A glutamate on a helix of SH3 domain-binding glutamic acid-rich-like protein faces the binder studied here, a nanobody of 119 residues. Two arginines and a threonine share its helix, and a proline-containing loop follows.

The target sequence is MSGLRVYSTSVTGSREIKSQQSEVTRILDGKRIQYELVDISQDNALREEMRTLAGDPKAIPPQICNGNQYCGDYELFVEAVEQDTLQEFLKLD

The starting nanobody is EVQLVESGGGLVQPGGSLTLSCAASGFTVSTYTMAWYRQAPGKKRELVAGILSSGIILYMDSVKGRFTISRDNAKNSVYLQMNSLRAEDTAVYYCAALLSLGDDYDYYWGQGTLVTVSS

Predicted starting complex, target first:
């Protein structure tokens, strides 16, 4: 089973964050890649987990991890899609 | 003043063991997320193991079963027991604390301790 998680927030005033989160999930859904959506607005511990995995105390959603391995943020995700290296980026191989 | 001091690195043969120590001052290790990260030459820094403030313990997949993170609240210290070391574990290891200061968050980092796994 894939341990793929997308950290997101359902409570944000940023249209950019909302758009980026939606684009990540839309692309994953379109490619039929299974993932868990983790809403950090529900628990400060989830935000701490996201930031610890990313190694960045200022990390903001969306952040993508596979198990306890950090994959990247929105920019790296989009780059992986454009370069056709998404499976490698997601640590699925 | 917040300080983290790592120790215990060195040269070890494949299959060997080392214990890394991280002595903390200026804050209480039991209250905050404490983690070990590592960085090999030419590589990005990566999480090795962490004890989150929630009590959840994380290990990166490649070290599960070989490494154990622990803390000793009486000594205000965090440890990384590394067993069955492999060449790919060669890196500078950093102790880090994630401190919450009001609405701001900041990592505090030690200076690092080098672990070399080589014949």
């Amino acid at each position: 089973m894939s341990g793929l998680r997308v950290y997101s927030t359902s409570v944000t005033g940023s249209r950019e964050i909302k758009s980026q989160q939606s684009e990540v999930t839309r692309i994953l859904d379109g490619k039929r890649i299974q993932y868990e959506l983790v809403d950090i607005s529900q628990d400060n511990a989830l935000r701490e987990e996201m930031r610890t995995l990313a190694g960045d105390p200022k990390a903001i959603p969306p952040q993508i991890c596979n198990g306890n391995q950090y994959c990247g943020d929105y920019e790296l995700f989009v780059e992986a899609v454009e370069q056709d290296t998404l499976q490698e980026f997601l640590k699925l191989d | 003043e917040v300080q983290l001091v790592e120790s215990g690195g060195g040269l070890v043969q494949p299959g060997g063991s080392l214990t890394l120590s991280c002595a903390a001052s200026g804050f209480t290790v039991s209250t905050y997320t404490m983690a070990w990260y590592r960085q090999a030459p030419g590589k990005k820094r990566e999480l090795v193991a962490g004890i989150l403030s929630s009590g959840i313990i994380l290990y990166m997949d490649s070290v599960k079963g070989r490494f154990t993170i622990s803390r000793d609240n009486a000594k205000n210290s965090v440890y990384l027991q590394m067993n069955s070391l492999r060449a790919e574990d060669t890196a500078v290891y950093y102790c880090a604390a994630l401190l919450s200061l009001g609405d701001d968050y900041d990592y505090y980092w030690g200076q690092g301790t080098l672990v070399t796994v080589s014949s």

Residues are numbered sequentially along each chain, not by an antibody scheme. All structures are predictions, and each outcome comes from comparing computed interfaces, not from measurement.

The glutamate is target E48, which initially forms hydrogen bonds with binder T33 in CDR1 and S53 in CDR2. Binder L47, L52 and L58 cover a strip made of target E49, T52, L53 and N68, while CDR3 reaches target R47, R51 and the loop around P57. Each candidate is made from, and compared with, the parent sequence, meaning the best design so far.

The predicted outcome of G102E for engagement of the target is no change. Neither glycine nor glutamate makes a lasting contact from this CDR3 position, so the added charge has no evident partner. The parent sequence keeps G102.

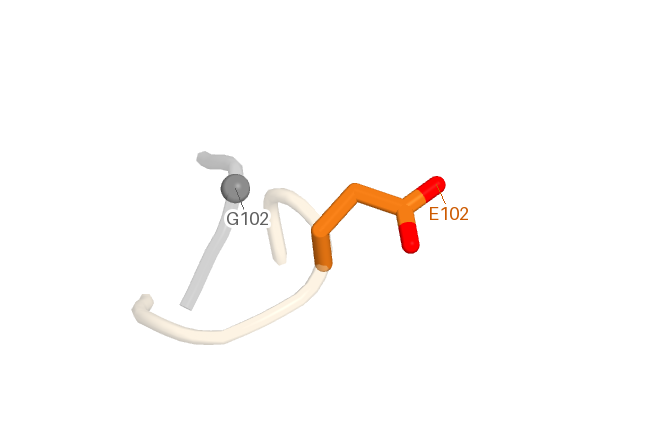
G102E is shown with the old residue gray and the new one orange; target residues, blue in these close-ups, are too distant to be drawn here. The close-ups each come from a single predicted structure, whose polar contacts are dashed; a bond that most other predictions lack is treated as absent in the text.

Carrying T33R, D106I and Y107R, the modelled complex appears far less stable. In the parent sequence, T33 bonds to target E48, D106 grazes target P57, and Y107 lies along target G55 to P57 while bonding to the R51 backbone. The candidate cannot be placed reliably, so its contacts offer no explanation, and it is dropped.

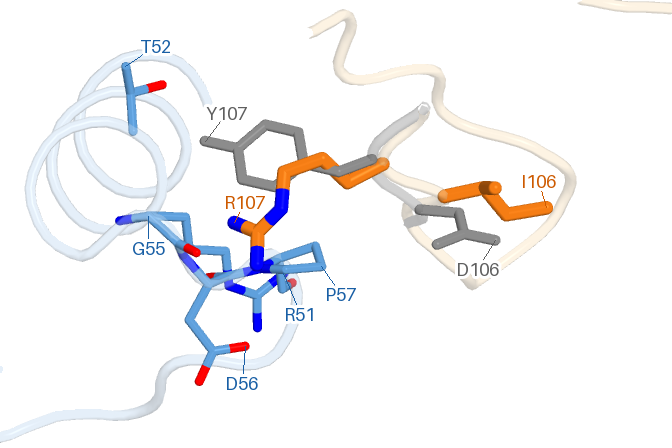
Y107R and D106I are laid onto the parent's pose, beside target R51, T52 and G55 to P57.

The variant with S54Y and L58Y is predicted to engage the target far less strongly. In the parent's CDR2, S54 only brushes target A45 and E48, while L58 rests against target L53 and N68. Two large rings may crowd this face, but no dependable binding geometry emerges to confirm that. Neither is kept.

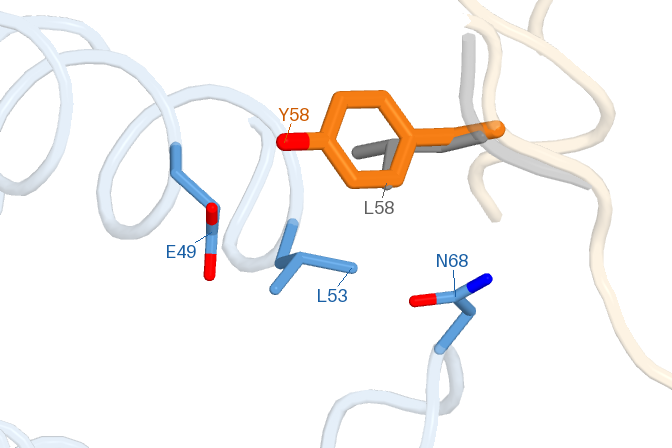
L58Y is superimposed on the parent's pose, near target E49, L53 and N68.

The model suggests that L52F, S54E and Y105D leave affinity much lower than before. The replacements alter a leucine lying against target E49 and T52, put an acid where serine approaches target E48, and remove a tyrosine bonded to target R47. Crowding and charge repulsion are plausible, although the candidate's placement is uncertain. The parent sequence stands.

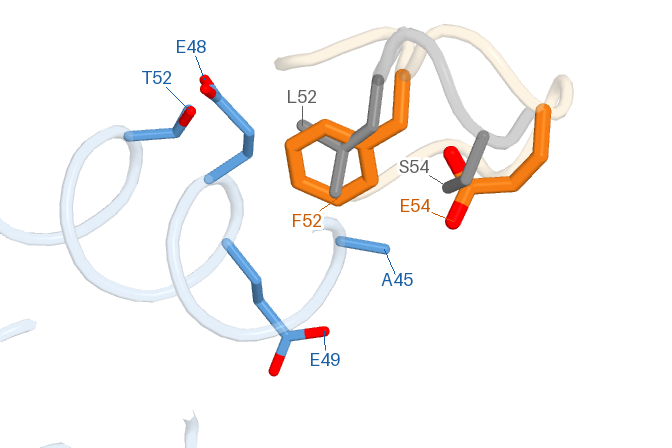
L52F and S54E are shown with target A45, E48, E49 and T52.

For Y105W, the computed outcome is essentially no change. The CDR3 tyrosine packs against and hydrogen-bonds to target R47, whereas tryptophan settles on target R51 and P57. One set of contacts seems to compensate for the other, and Y105 stays.

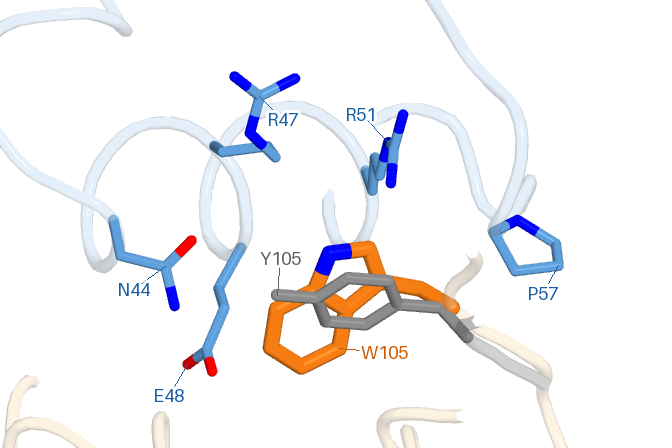
Y105W appears among target N44, R47, E48, R51 and P57.

With T33Y, Y59H and Y107M, the predicted complex looks much less stable. All three original residues make hydrogen bonds: T33 to target E48, the Y59 backbone to target N68, and Y107 to the backbone of target R51. The new arrangement is too uncertain to show which bonds survive, and the candidate is set aside.

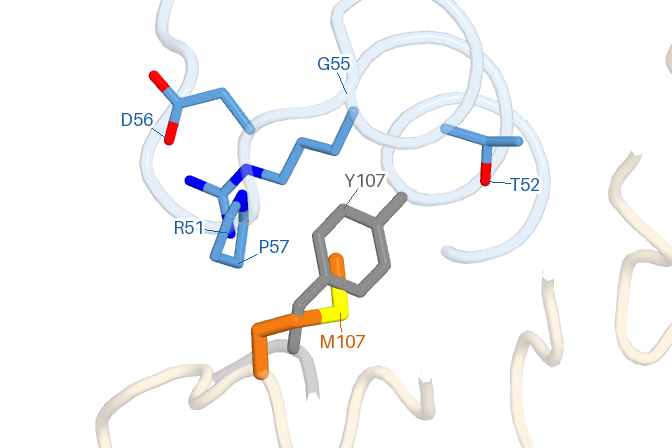
Y107M is shown with target R51, T52 and G55 to P57.

The S53T variant is expected to engage the target more strongly than the parent sequence. Threonine preserves both hydrogen bonds from this CDR2 position to target E48, through backbone and side chain, and adds packing against it. The extra methyl group probably improves the fit without sacrificing the hydroxyl. Elsewhere, binder L52 gains contact with target E48 and Y105 with target P57, while Y107 loses target G55. S53T is carried forward.

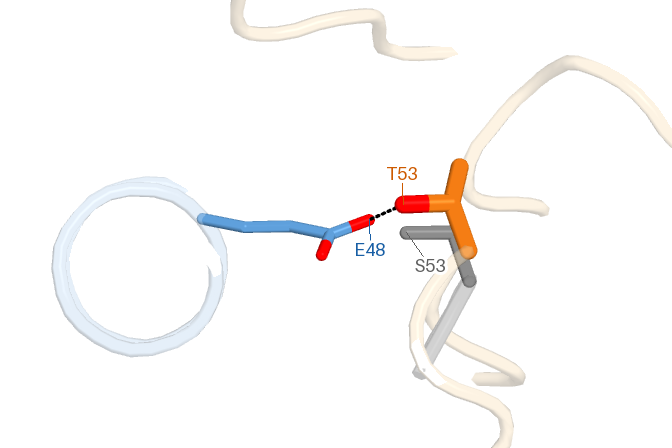
S53T is shown beside target E48.

According to the model, T53H leaves affinity about where it is. Histidine retains only the backbone bond to target E48, while binder T33 gains packing on target T52, which may offset the loss. The hydroxyl therefore seems dispensable in this setting, but T53 remains.

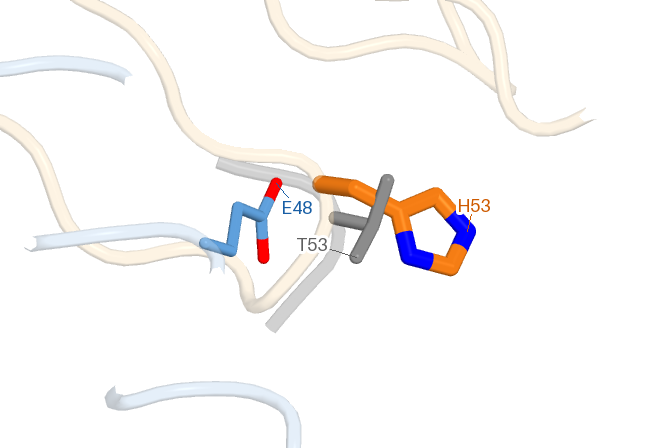
T53H is shown beside target E48.

The predicted outcome of S54R with Y105F is a loss. The arginine forms a salt bridge with target D43, and phenylalanine keeps the packing on target P57 and K58 that Y105 now makes. Binder T33 gains target T52, but L98 loses target P57. A new salt bridge thus guarantees nothing, perhaps because exposed charges are already well served by water. Both replacements are discarded.

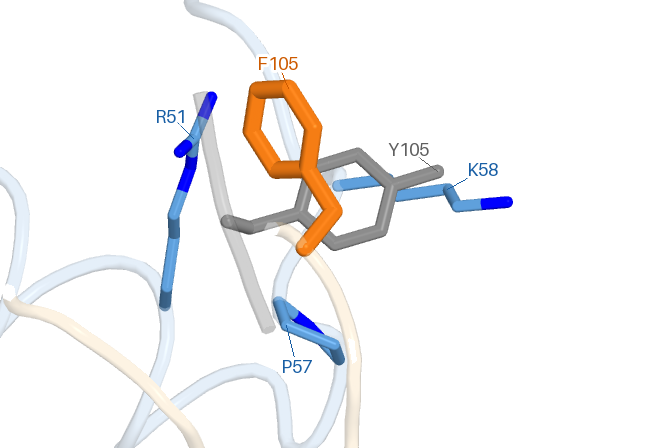
Y105F appears with target R51, P57 and K58.

Carrying T33V and L98M, the modelled complex appears more stable. Valine resembles threonine in shape, but exchanges the hydrogen bond to target E48 for packing on E48 and T52. In CDR3, methionine also reaches target T52, where leucine lay against P57. Binder L52 loses its contact with target E48. Nonpolar cover around the target threonine may explain the gain, although neither replacement is tested alone. Both enter the parent sequence.

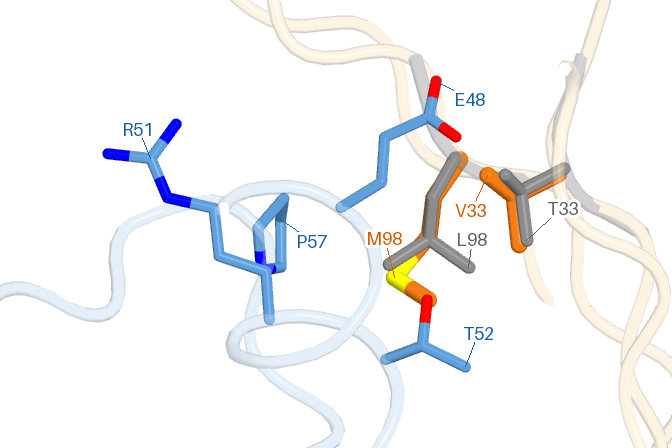
L98M and T33V are shown with target E48, R51, T52 and P57.

The candidate with V33I, I57P and S100T is predicted to engage less strongly. I33 keeps valine's partners, and binder position 57 makes no persistent contact either way. In CDR3, S100 packs on target R51 and bonds to the target P57 backbone; threonine touches both but lacks the bond. That loss could matter, as could proline reshaping CDR2, where L52 shifts from target T52 to E48. The parent sequence is retained.

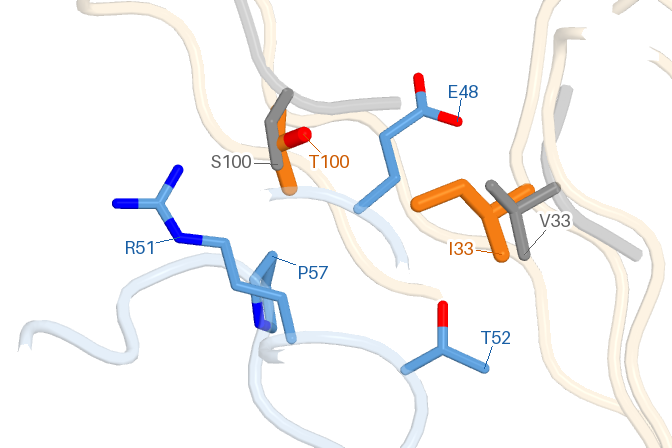
S100T and V33I are shown with target E48, R51, T52 and P57.

The model suggests that V33I, M98W and S100D leave affinity roughly unchanged. Tryptophan lies along target G55 to P57, and aspartate forms salt bridges with target R47 and R51. However, binder positions 33 and 98 both give up target T52, and serine's hydrogen bond disappears. Gains and losses seem to cancel, and nothing is carried forward.

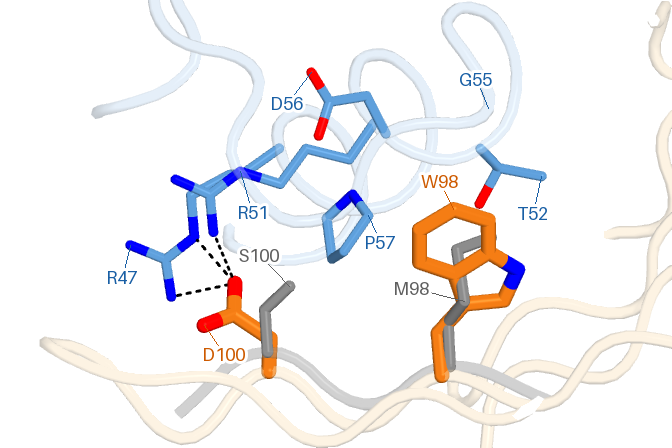
M98W and S100D appear with target R47, R51, T52 and G55 to P57.

For L52E, M98F and S100L, the computed outcome is a large loss. F98 moves onto target G55 and P57, and L100 packs on target E48, R51 and P57. In CDR2, E52 gains a hydrogen bond to target T52 but brings a negative charge close to target E48, where leucine was neutral. Repulsion is a likely cause, though it is not isolated. The candidate is dropped.

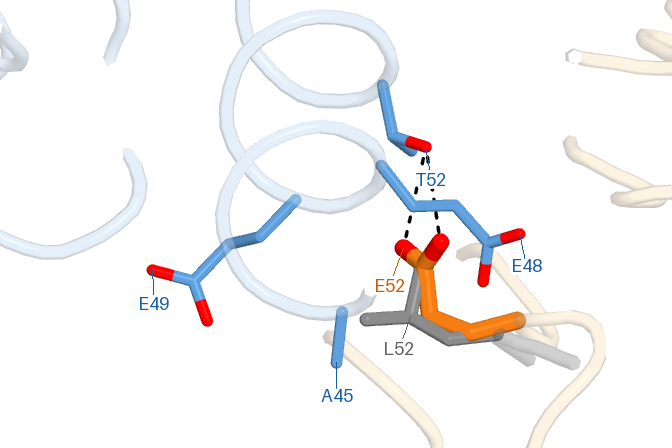
L52E is shown among target A45, E48, E49 and T52.

With M98F, S100I and L101T, the predicted complex appears more stable than that of the parent sequence. Phenylalanine trades methionine's contact with target T52 for G55 and P57, which suit a flat ring. I100 gives up serine's bond to target P57, packs on target R47, E48 and R51, and bonds through its backbone to target N44. T101 only skims that asparagine, while L101 had no lasting contact.

The backbone of binder G102 now bonds to target N44 and R47, and L52 regains target E48. Charged side chains have nonpolar stems, and isoleucine may use them to seat CDR3 against the helix. All three replacements are kept, with the credit shared.

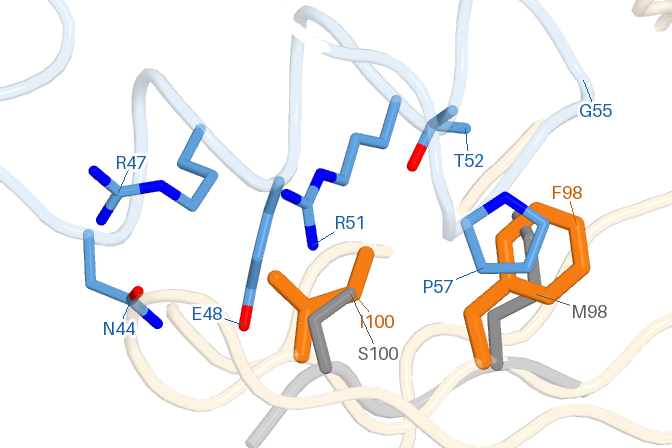
S100I and M98F appear with target N44, R47, E48, R51, T52, G55 and P57.

The variant with V33R and Y59T is expected to engage the target far less strongly. T59 preserves the backbone bond to target N68, and R33 forms a salt bridge with target E48 but loses valine's packing on T52. Binder F98 also loses target G55, and I100 loses target N44 and R47, suggesting that the long arginine displaces CDR3. Neither replacement is adopted.

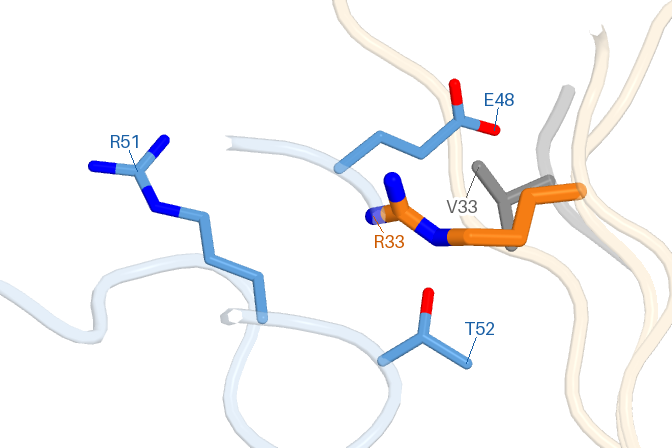
V33R is shown with target E48, R51 and T52.

In the model, A35T, L58F and G102E leave affinity much lower. Binder position 35 hardly reaches target T52 in either form. F58 leaves target T52 and L53 for E49, while E102 packs on target R47 but lacks glycine's two backbone bonds. Binder D103 loses its salt bridge to target R47, and F98 loses target P57. G102E was neutral earlier, but may be costly now that this stretch touches the target. The parent sequence stands.

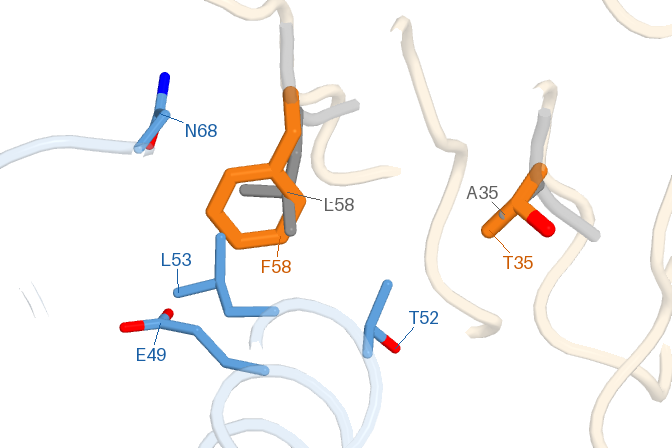
L58F and A35T are shown with target E49, T52, L53 and N68.

The predicted outcome of D106E is no change. The CDR3 aspartate only grazes target P57, and the longer glutamate finds no steady partner, as fits a position at the edge of the interface. D106 stays.

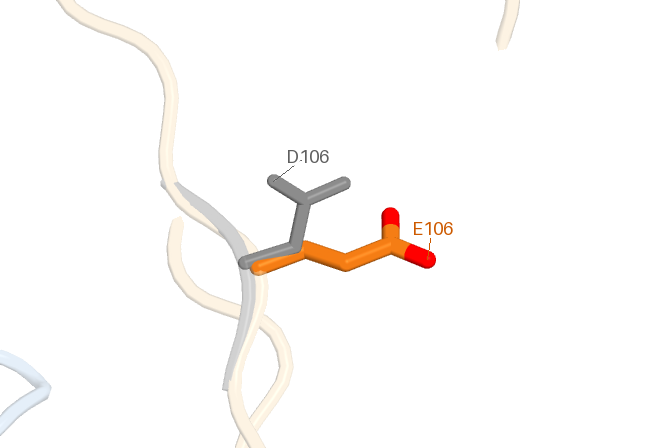
D106E is shown with no target residue near enough to draw.

Carrying Y105H, the modelled complex appears less stable. The smaller, more polar ring keeps contact with target K58 but loses P57. Binder I100 and G102 also lose their backbone bonds to target N44, and I100 leaves target R47, so tyrosine may help brace the whole CDR3 loop. Y105 is retained.

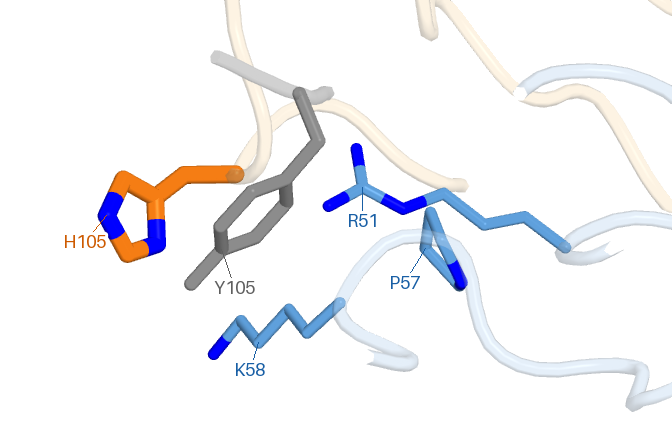
Y105H appears with target R51, P57 and K58.

The best design overall carries T33V, S53T, L98F, S100I and L101T, and its predicted interface is confident and far better than the starting one.

Its sequence is EVQLVESGGGLVQPGGSLTLSCAASGFTVSTYVMAWYRQAPGKKRELVAGILTSGIILYMDSVKGRFTISRDNAKNSVYLQMNSLRAEDTAVYYCAAFLITGDDYDYYWGQGTLVTVSS

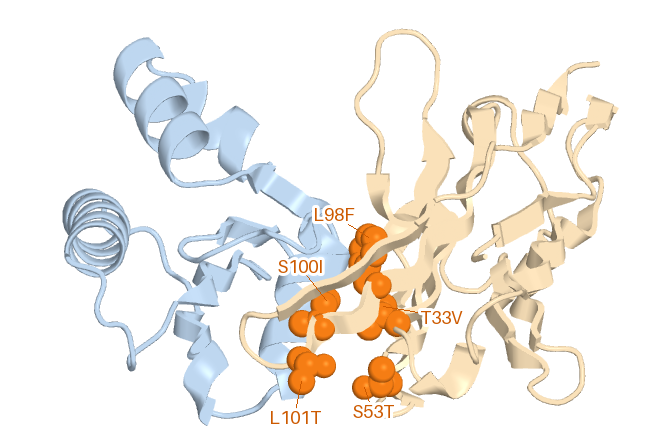
The whole final complex shows the target in pale blue and the binder in pale orange, with side chains that differ from the start as orange spheres.

Against this target, the predictions favor nonpolar packing along a charged helix, held by well-placed hydrogen bonds. Around target E48, T52 and L53, they favor a compact valine at binder position 33, leucines at 47, 52 and 58, and a threonine at 53 that both bonds and packs, although histidine does about as well there. Binder Y37 keeps its bond to the target T52 backbone, and the Y59 backbone keeps its bond to target N68.

In CDR3, the preferred combination sets aromatic rings at 98, 105 and 107 around target P57, and isoleucine at 100 across target R47, E48 and R51. Glycine at 102 offers its backbone to target N44 and R47, and binder D103 pairs with that arginine.

The predictions disfavor histidine at binder position 105. They also argue against arginine or tyrosine at 33, glutamate or phenylalanine at 52, and aromatic rings at 58, though these are seen only alongside other replacements. Candidates whose replacements form new salt bridges while giving up existing packing bring no predicted gain, so added charge should be judged together with the contacts it costs.